# Side-chain changes in a minibinder directed at Hda

The starting design was a 66-residue minibinder modelled with its second helix lying against the DnaA regulatory inactivator Hda from Lautropia mirabilis. All structures and binding effects described here were computed, not measured.

Target sequence: MDAQLTLDFGPPPPPCFDNFVPGANLECLATLRHLVQSLKHGETPAQRFFYIWGPEGSGKSHLAGALTASQCPNLMVVDDVDRYSKGRQRTLFHRFNALIDQPDHALVVFGNQPPARLKLLPELVSRLSWGMVFSLQPLDDNALADALEQSARERGLNLGQDLSTYLLRHTRRDMASLKTILDGLDRLAWARKKPLTLPLLKDYLQSQRQAGEEGKAEG

Starting binder sequence: LEEAIRNFVRAYRAMRQARREYEDAKARGASKGEIERKLGAYVLAKMRYVTARQDLIDEIGRELAQ

Computed backbone of the complex, before any changes:
Amino acid sequence: MDAQLTLDFGPPPPPCFDNFVPGANLECLATLRHLVQSLKHGETPAQRFFYIWGPEGSGKSHLAGALTASQCPNLMVVDDVDRYSKGRQRTLFHRFNALIDQPDHALVVFGNQPPARLKLLPELVSRLSWGMVFSLQPLDDNALADALEQSARERGLNLGQDLSTYLLRHTRRDMASLKTILDGLDRLAWARKKPLTLPLLKDYLQSQRQAGEEGKAEG
Amino acid sequence: LEEAIRNFVRAYRAMRQARREYEDAKARGASKGEIERKLGAYVLAKMRYVTARQDLIDEIGRELAQ
């Protein structure tokens, strides 16, 4: 047993809306939160059809996981539509049309390409463009680093550029995970009566990896 | 048809105004809470605008089918 700290840094929390780093994607996140709130309260959402696209690493899988974990009634989530066979595409097209007549139901589709570049049945592509379309942007490392440094300052920790860069390269890039690490480091620095330093951070993160954690977010 | 057009124009204007208020709050450095409220209002207005656009397109299609 590692006796260095008594911090609770168990497995990272599952994807949810609260641990998604919005960056440039604030509008998409706010839209999906509203959709889920409406459906959970039995209300007709103001918009029910969404196509969300972006490159690998843009947060698509996190948002898809957050939607699924919300256990939202009457919400259909389709991931990786680019990989659908023609048969599945026809099925989705007909399902989309049926959902148009079901105002208490919604559909969120994820893909890797803008609608104009999808290699799918033209009638399906037309439907995917019908509602709201969002392009997810990759996480902005500068914005995340700024938020991390601010959170550290609120705890009395001065990370600086070196520590912030190191932390972002070696942990999950979401604010919930980063806040958990900062809480542990704050306790470590207090318990040792030493300022937080890069060697201390490296030792701490290495101990977390030996506990079976995945240290790289999306490699 | 006339009602669908009116609703579309109203929703478009509401969306534009909510967007401007959100952008203005960000530019002034308003509180986090105010910025979040303005974003929520903008997002809702945009969702309503997209729905009003869909309704208008459907109404035009019904009129042309006669």

At one end of the interface, binder Leu39, Tyr42, Val43 and Leu44 met the helical stretch of Hda from Leu26 to His34. In the middle, binder Lys46 formed a salt bridge with target Glu27 and joined Met47 and Val50 around target Met132. Farther along, binder Thr51 hydrogen-bonded to target Gln47 and the Ala46 backbone, and binder Gln54 reached target Trp130.

## 1. Lys46 to Arg

Within the binder, changing Lys46 to Arg sharply decreased predicted affinity. Lysine had lain against target Glu27 and Met132, whereas the variant could not be placed reliably. Arginine retains the positive charge, so charge alone appeared insufficient here.

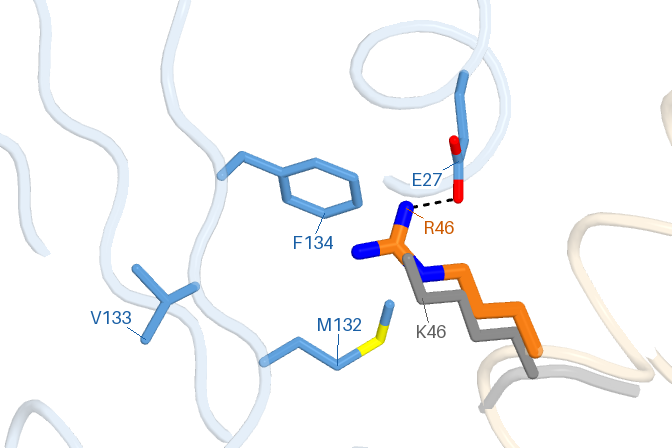
Lys46 to Arg, with the old side chain gray, the new one orange, and target Glu27, Met132, Val133 and Phe134 blue. Each close-up shows one of several predicted models, with close polar atoms joined by dashes; the text goes by what most predictions agree on, which may be fewer bonds.

## 2. Leu39 to Met

Introducing Leu39 to Met greatly lowered computed affinity. Leucine had covered target Leu26 and Ala30, and no dependable arrangement emerged with methionine. The branched side chain may have fitted this hydrophobic patch better than a longer, flexible one.

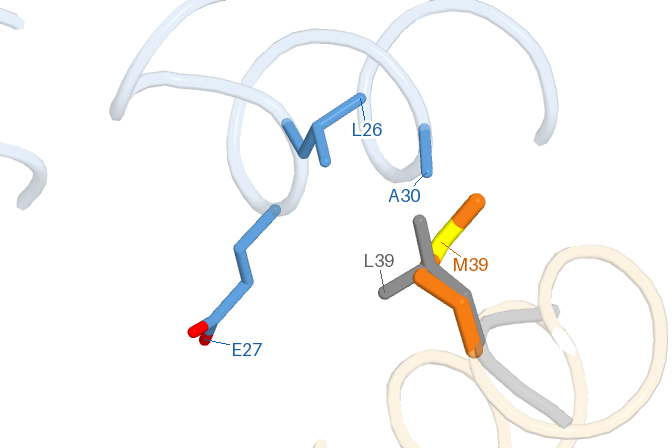
Leu39 to Met, overlaid on the parent pose beside target Leu26, Glu27 and Ala30.

## 3. Lys46 to Gln

The Lys46 to Gln variant was predicted to bind far worse than the parent sequence. Its position on Hda was uncertain, but neutral glutamine cannot form the salt bridge to target Glu27. Together with the arginine result, this suggested that both lysine's charge and its shape mattered.

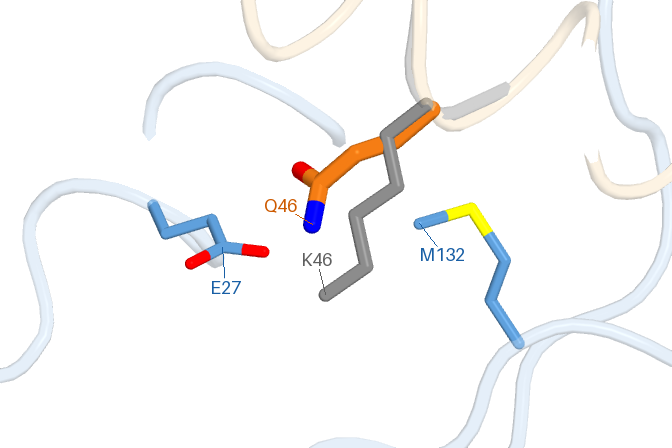
Lys46 to Gln, overlaid on the parent pose beside target Glu27 and Met132.

## 4. Val43 to Tyr

Against the parent sequence, Val43 to Tyr gave much weaker modelled binding. Valine had nestled against target Ala30 and Thr31, and the variant found no convincing placement. A large aromatic ring probably lacked room between the helices.

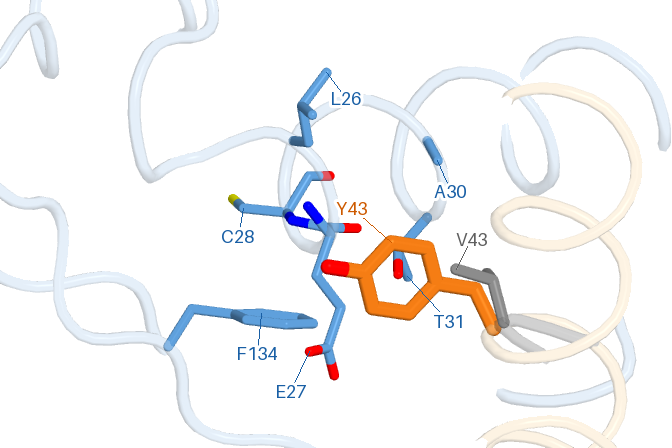
Val43 to Tyr, overlaid on the parent pose near target Glu27, Ala30, Thr31 and Phe134.

## 5. Tyr42 to Ala

Adding Tyr42 to Ala was expected to make binding much weaker. Tyrosine had rested against target Glu27, the partner of binder Lys46. Removing the ring may have left that pair less supported, although the variant's geometry was too uncertain to tell.

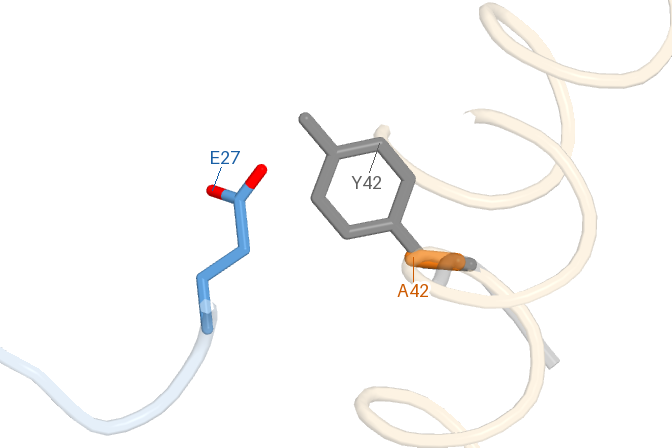
Tyr42 to Ala, overlaid on the parent pose beside target Glu27.

## 6. Arg19 to Lys

The Arg19 to Lys change increased the binder's predicted affinity and was carried forward. Neither residue, on the first helix, made a persistent contact with Hda, so the contacts did not explain the gain.

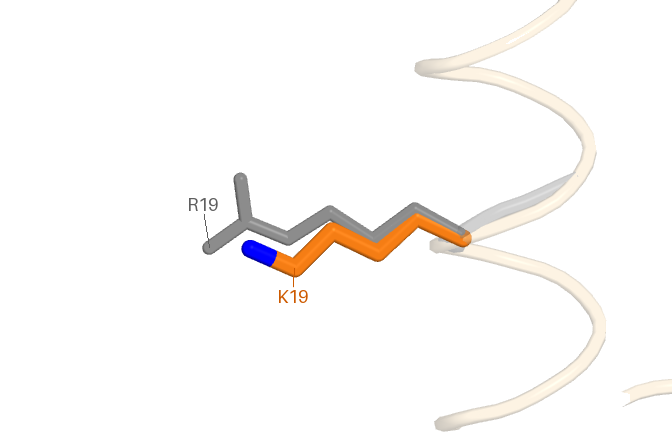
Arg19 to Lys, with no target residue near enough to draw.

## 7. Met47 to Gln and Gln54 to Leu

Introducing Met47 to Gln with Gln54 to Leu greatly lowered computed affinity, leaving no reliable model of the complex. Binder Met47 had spanned target Thr31, His34, Ala46, Gln47 and Met132, a site that polar glutamine may have suited poorly. Leucine could not reproduce the hydrogen bonds from binder Gln54 to target Gln47 and the Trp130 backbone. Either mutation could have been responsible.

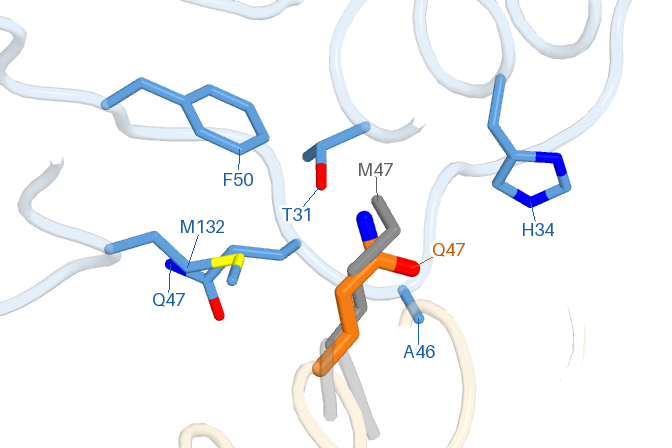
Met47 to Gln among target Thr31, His34, Ala46, Gln47, Phe50 and Met132.

## 8. Leu39 to Phe and Val43 to Phe

The variant combining Leu39 to Phe and Val43 to Phe looked, in prediction, like a far worse binder than the parent sequence. The original pair had covered target Leu26, Ala30 and Thr31, while the new contacts could not be established. Crowding was plausible, as in step 4, but neither mutation was tested alone.

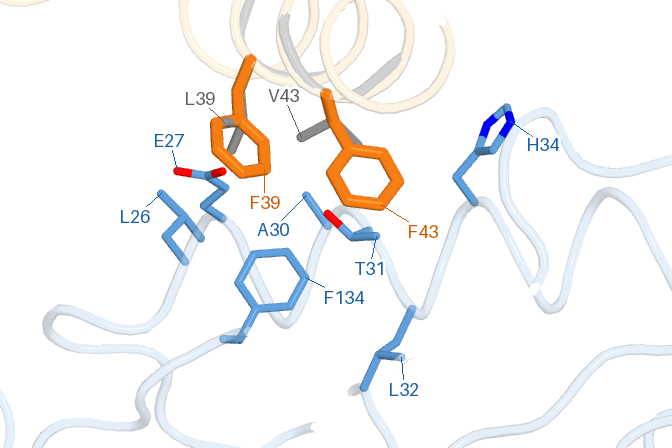
Leu39 to Phe and Val43 to Phe, overlaid on the parent pose near target Leu26, Ala30, Thr31 and His34.

## 9. Asp58 to Glu

Compared with the parent sequence, Asp58 to Glu was about equivalent in predicted binding and was not retained. Aspartate had only grazed target Trp130, whereas the longer glutamate lay against it, and binder Lys46 regained close packing with target Glu27. A charged group beside the aromatic ring may have offset the added contact.

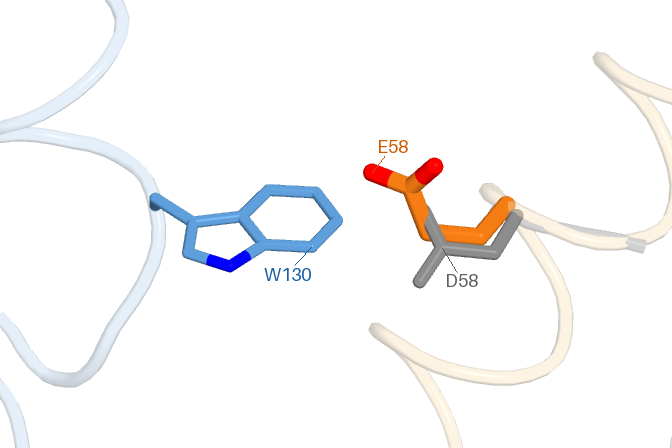
Asp58 to Glu beside target Trp130.

## 10. Gln54 to Met

Adding Gln54 to Met was expected to tighten binding, and it entered the parent sequence. Methionine gave up the hydrogen bonds to target Gln47 and the Trp130 backbone but lay across Trp130 and Gly131. Binder Arg53 gained a hydrogen bond to the target Gly131 backbone, and binder Lys46 again settled against target Glu27. A flexible nonpolar chain, cheaper to remove from water than an amide, probably suited this surface.

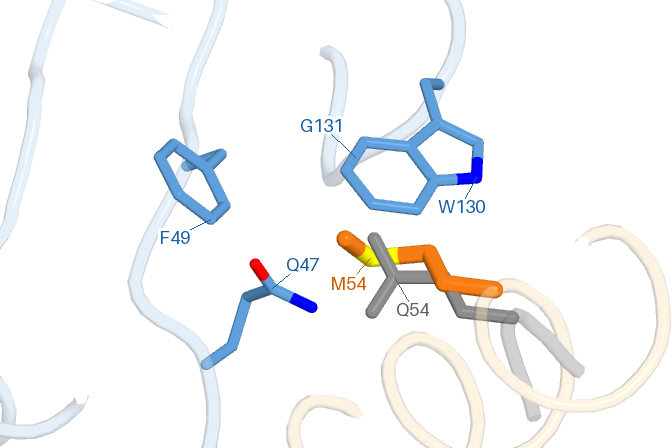
Gln54 to Met near target Gln47, Phe49, Trp130 and Gly131.

## 11. Lys46 to Leu

Within the binder, changing Lys46 to Leu sharply decreased modelled affinity. Leucine still touched target Met132 but lost both the packing and the salt bridge with Glu27. Hydrophobic contact alone apparently could not replace lysine's slender chain and charged tip.

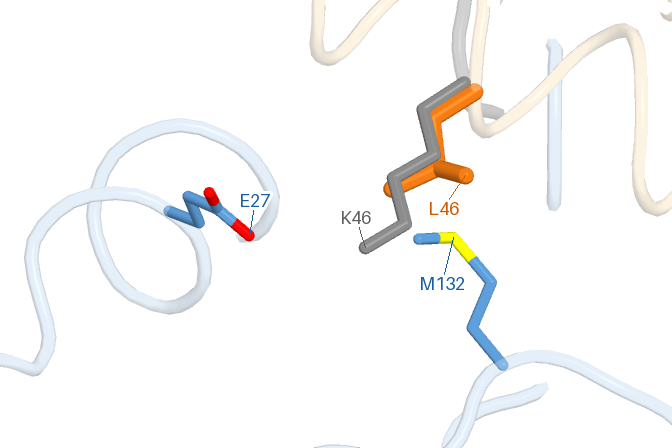
Lys46 to Leu beside target Glu27 and Met132.

## 12. Val50 to Met

Introducing Val50 to Met lowered predicted affinity. Valine had contacted target Gly131 and Met132, but methionine kept only Met132, and binder Arg53 lost its hydrogen bond to Gly131. The longer side chain may have held the helix away from the target backbone.

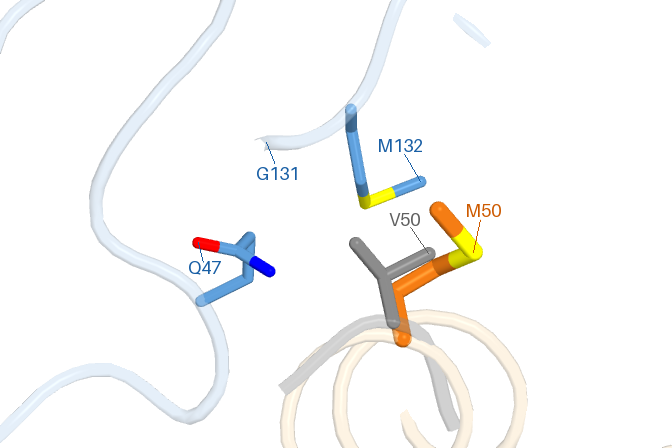
Val50 to Met near target Gln47, Gly131 and Met132.

## 13. Tyr22 to Val

The Tyr22 to Val variant was computed to bind worse than the parent sequence. Tyrosine, on the first helix, had brushed target Leu26. Valine made no lasting contact, and binder Met54 lost touch with target Gly131. The ring may have helped position the binder's helices, since its slight target contact explained little.

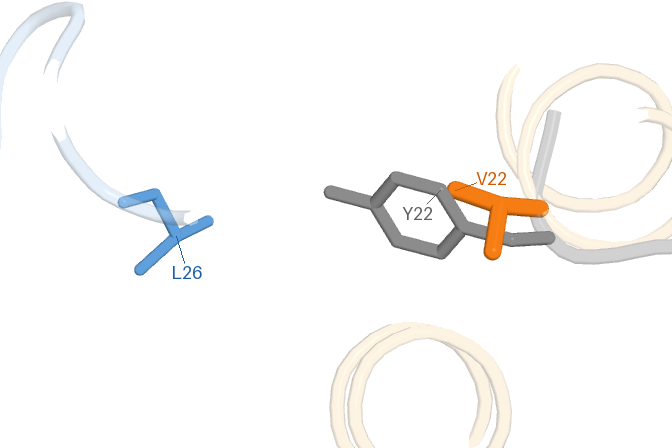
Tyr22 to Val near target Leu26.

## 14. Arg37 to Ala and Asp58 to Met

Against the parent sequence, Arg37 to Ala with Asp58 to Met gave stronger predicted binding, and both were kept. Position 37 had no stable contact with Hda before or after. Asp58 also had none in this parent, whereas methionine reached target Ile100 and Trp130. This hydrophobic extension offered a plausible explanation, given that glutamate had brought no gain, but the two mutations were not separated.

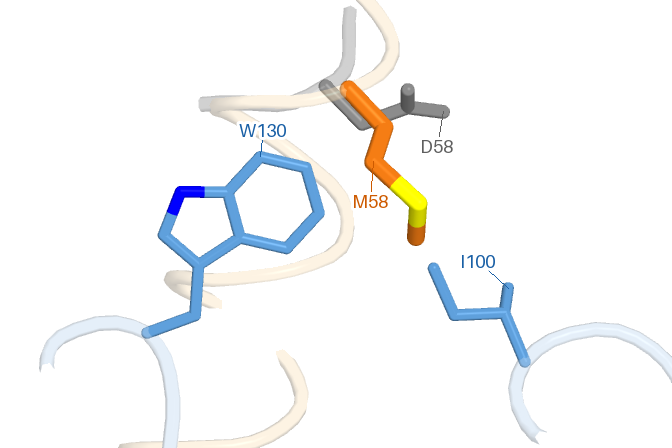
Asp58 to Met beside target Ile100 and Trp130.

## 15. Val50 to His and Met54 to Asn

Adding Val50 to His and Met54 to Asn was expected to weaken binding. Histidine kept target Met132 but lost valine's contacts with Gln47 and Gly131. Asparagine still met target Trp130 and hydrogen-bonded to its backbone, yet lacked the Phe49 contact that methionine made in this parent. Binder Met58 also lost target Ile100. The reduced packing apparently outweighed the new hydrogen bond, though each mutation's share was unknown.

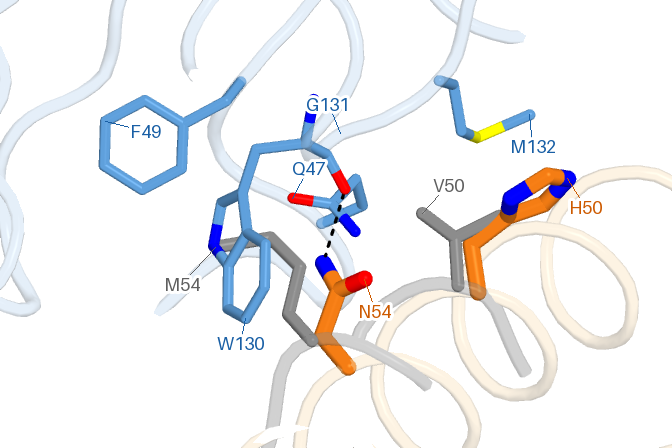
Val50 to His and Met54 to Asn near target Gln47, Phe49, Trp130, Gly131 and Met132.

## 16. Leu44 to Val

The Leu44 to Val change left predicted affinity essentially unaltered and was not adopted. Leucine had skimmed target His34 and Ala46, while valine sat against His34. This peripheral position seemed to accept either aliphatic residue.

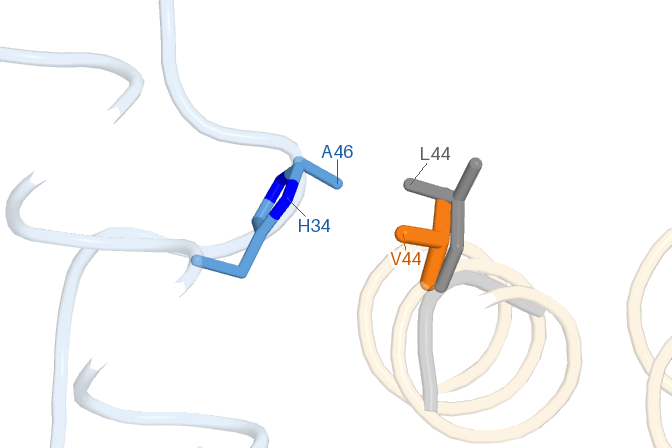
Leu44 to Val near target His34 and Ala46.

## The resulting design

The best design came from step 14 and carried Arg19 to Lys, Arg37 to Ala, Gln54 to Met and Asp58 to Met. It was predicted to bind far better than the starting design, with a confidently modelled interface.

Final binder sequence: LEEAIRNFVRAYRAMRQAKREYEDAKARGASKGEIEAKLGAYVLAKMRYVTARMDLIMEIGRELAQ

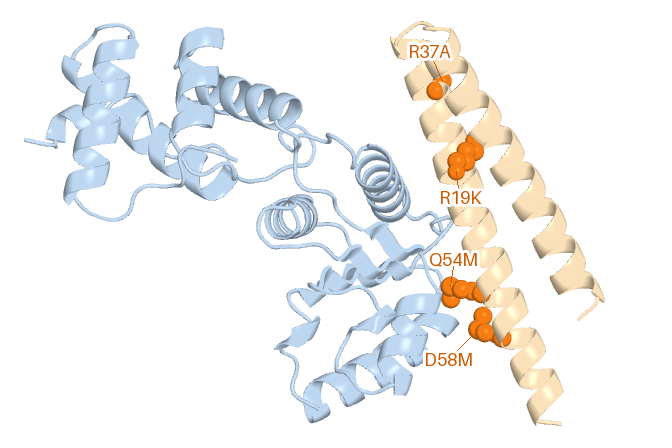
The final complex, with Hda pale blue, the binder pale orange and side chains differing from the start as orange spheres.

## What the predictions favored

The predictions favored a binder helix with Leu39 and compact Val43 against target Leu26, Ala30 and Thr31, and with aromatic Tyr42 and charged Lys46 engaging target Glu27. At the centre, they favored small, branched Val50 over target Gly131 and Met132, beside the broadly contacting Met47, with binder Thr51 and Arg53 hydrogen-bonding to the target backbone. Around target Trp130, Phe49 and Ile100, the best model placed the nonpolar binder residues Met54, Ile57 and Met58.

The predictions argued against aromatic bulk at position 43, methionine at 39 or 50, and trimming Tyr22 or Tyr42. They also disfavored every replacement tried for Lys46, even the like-charged arginine.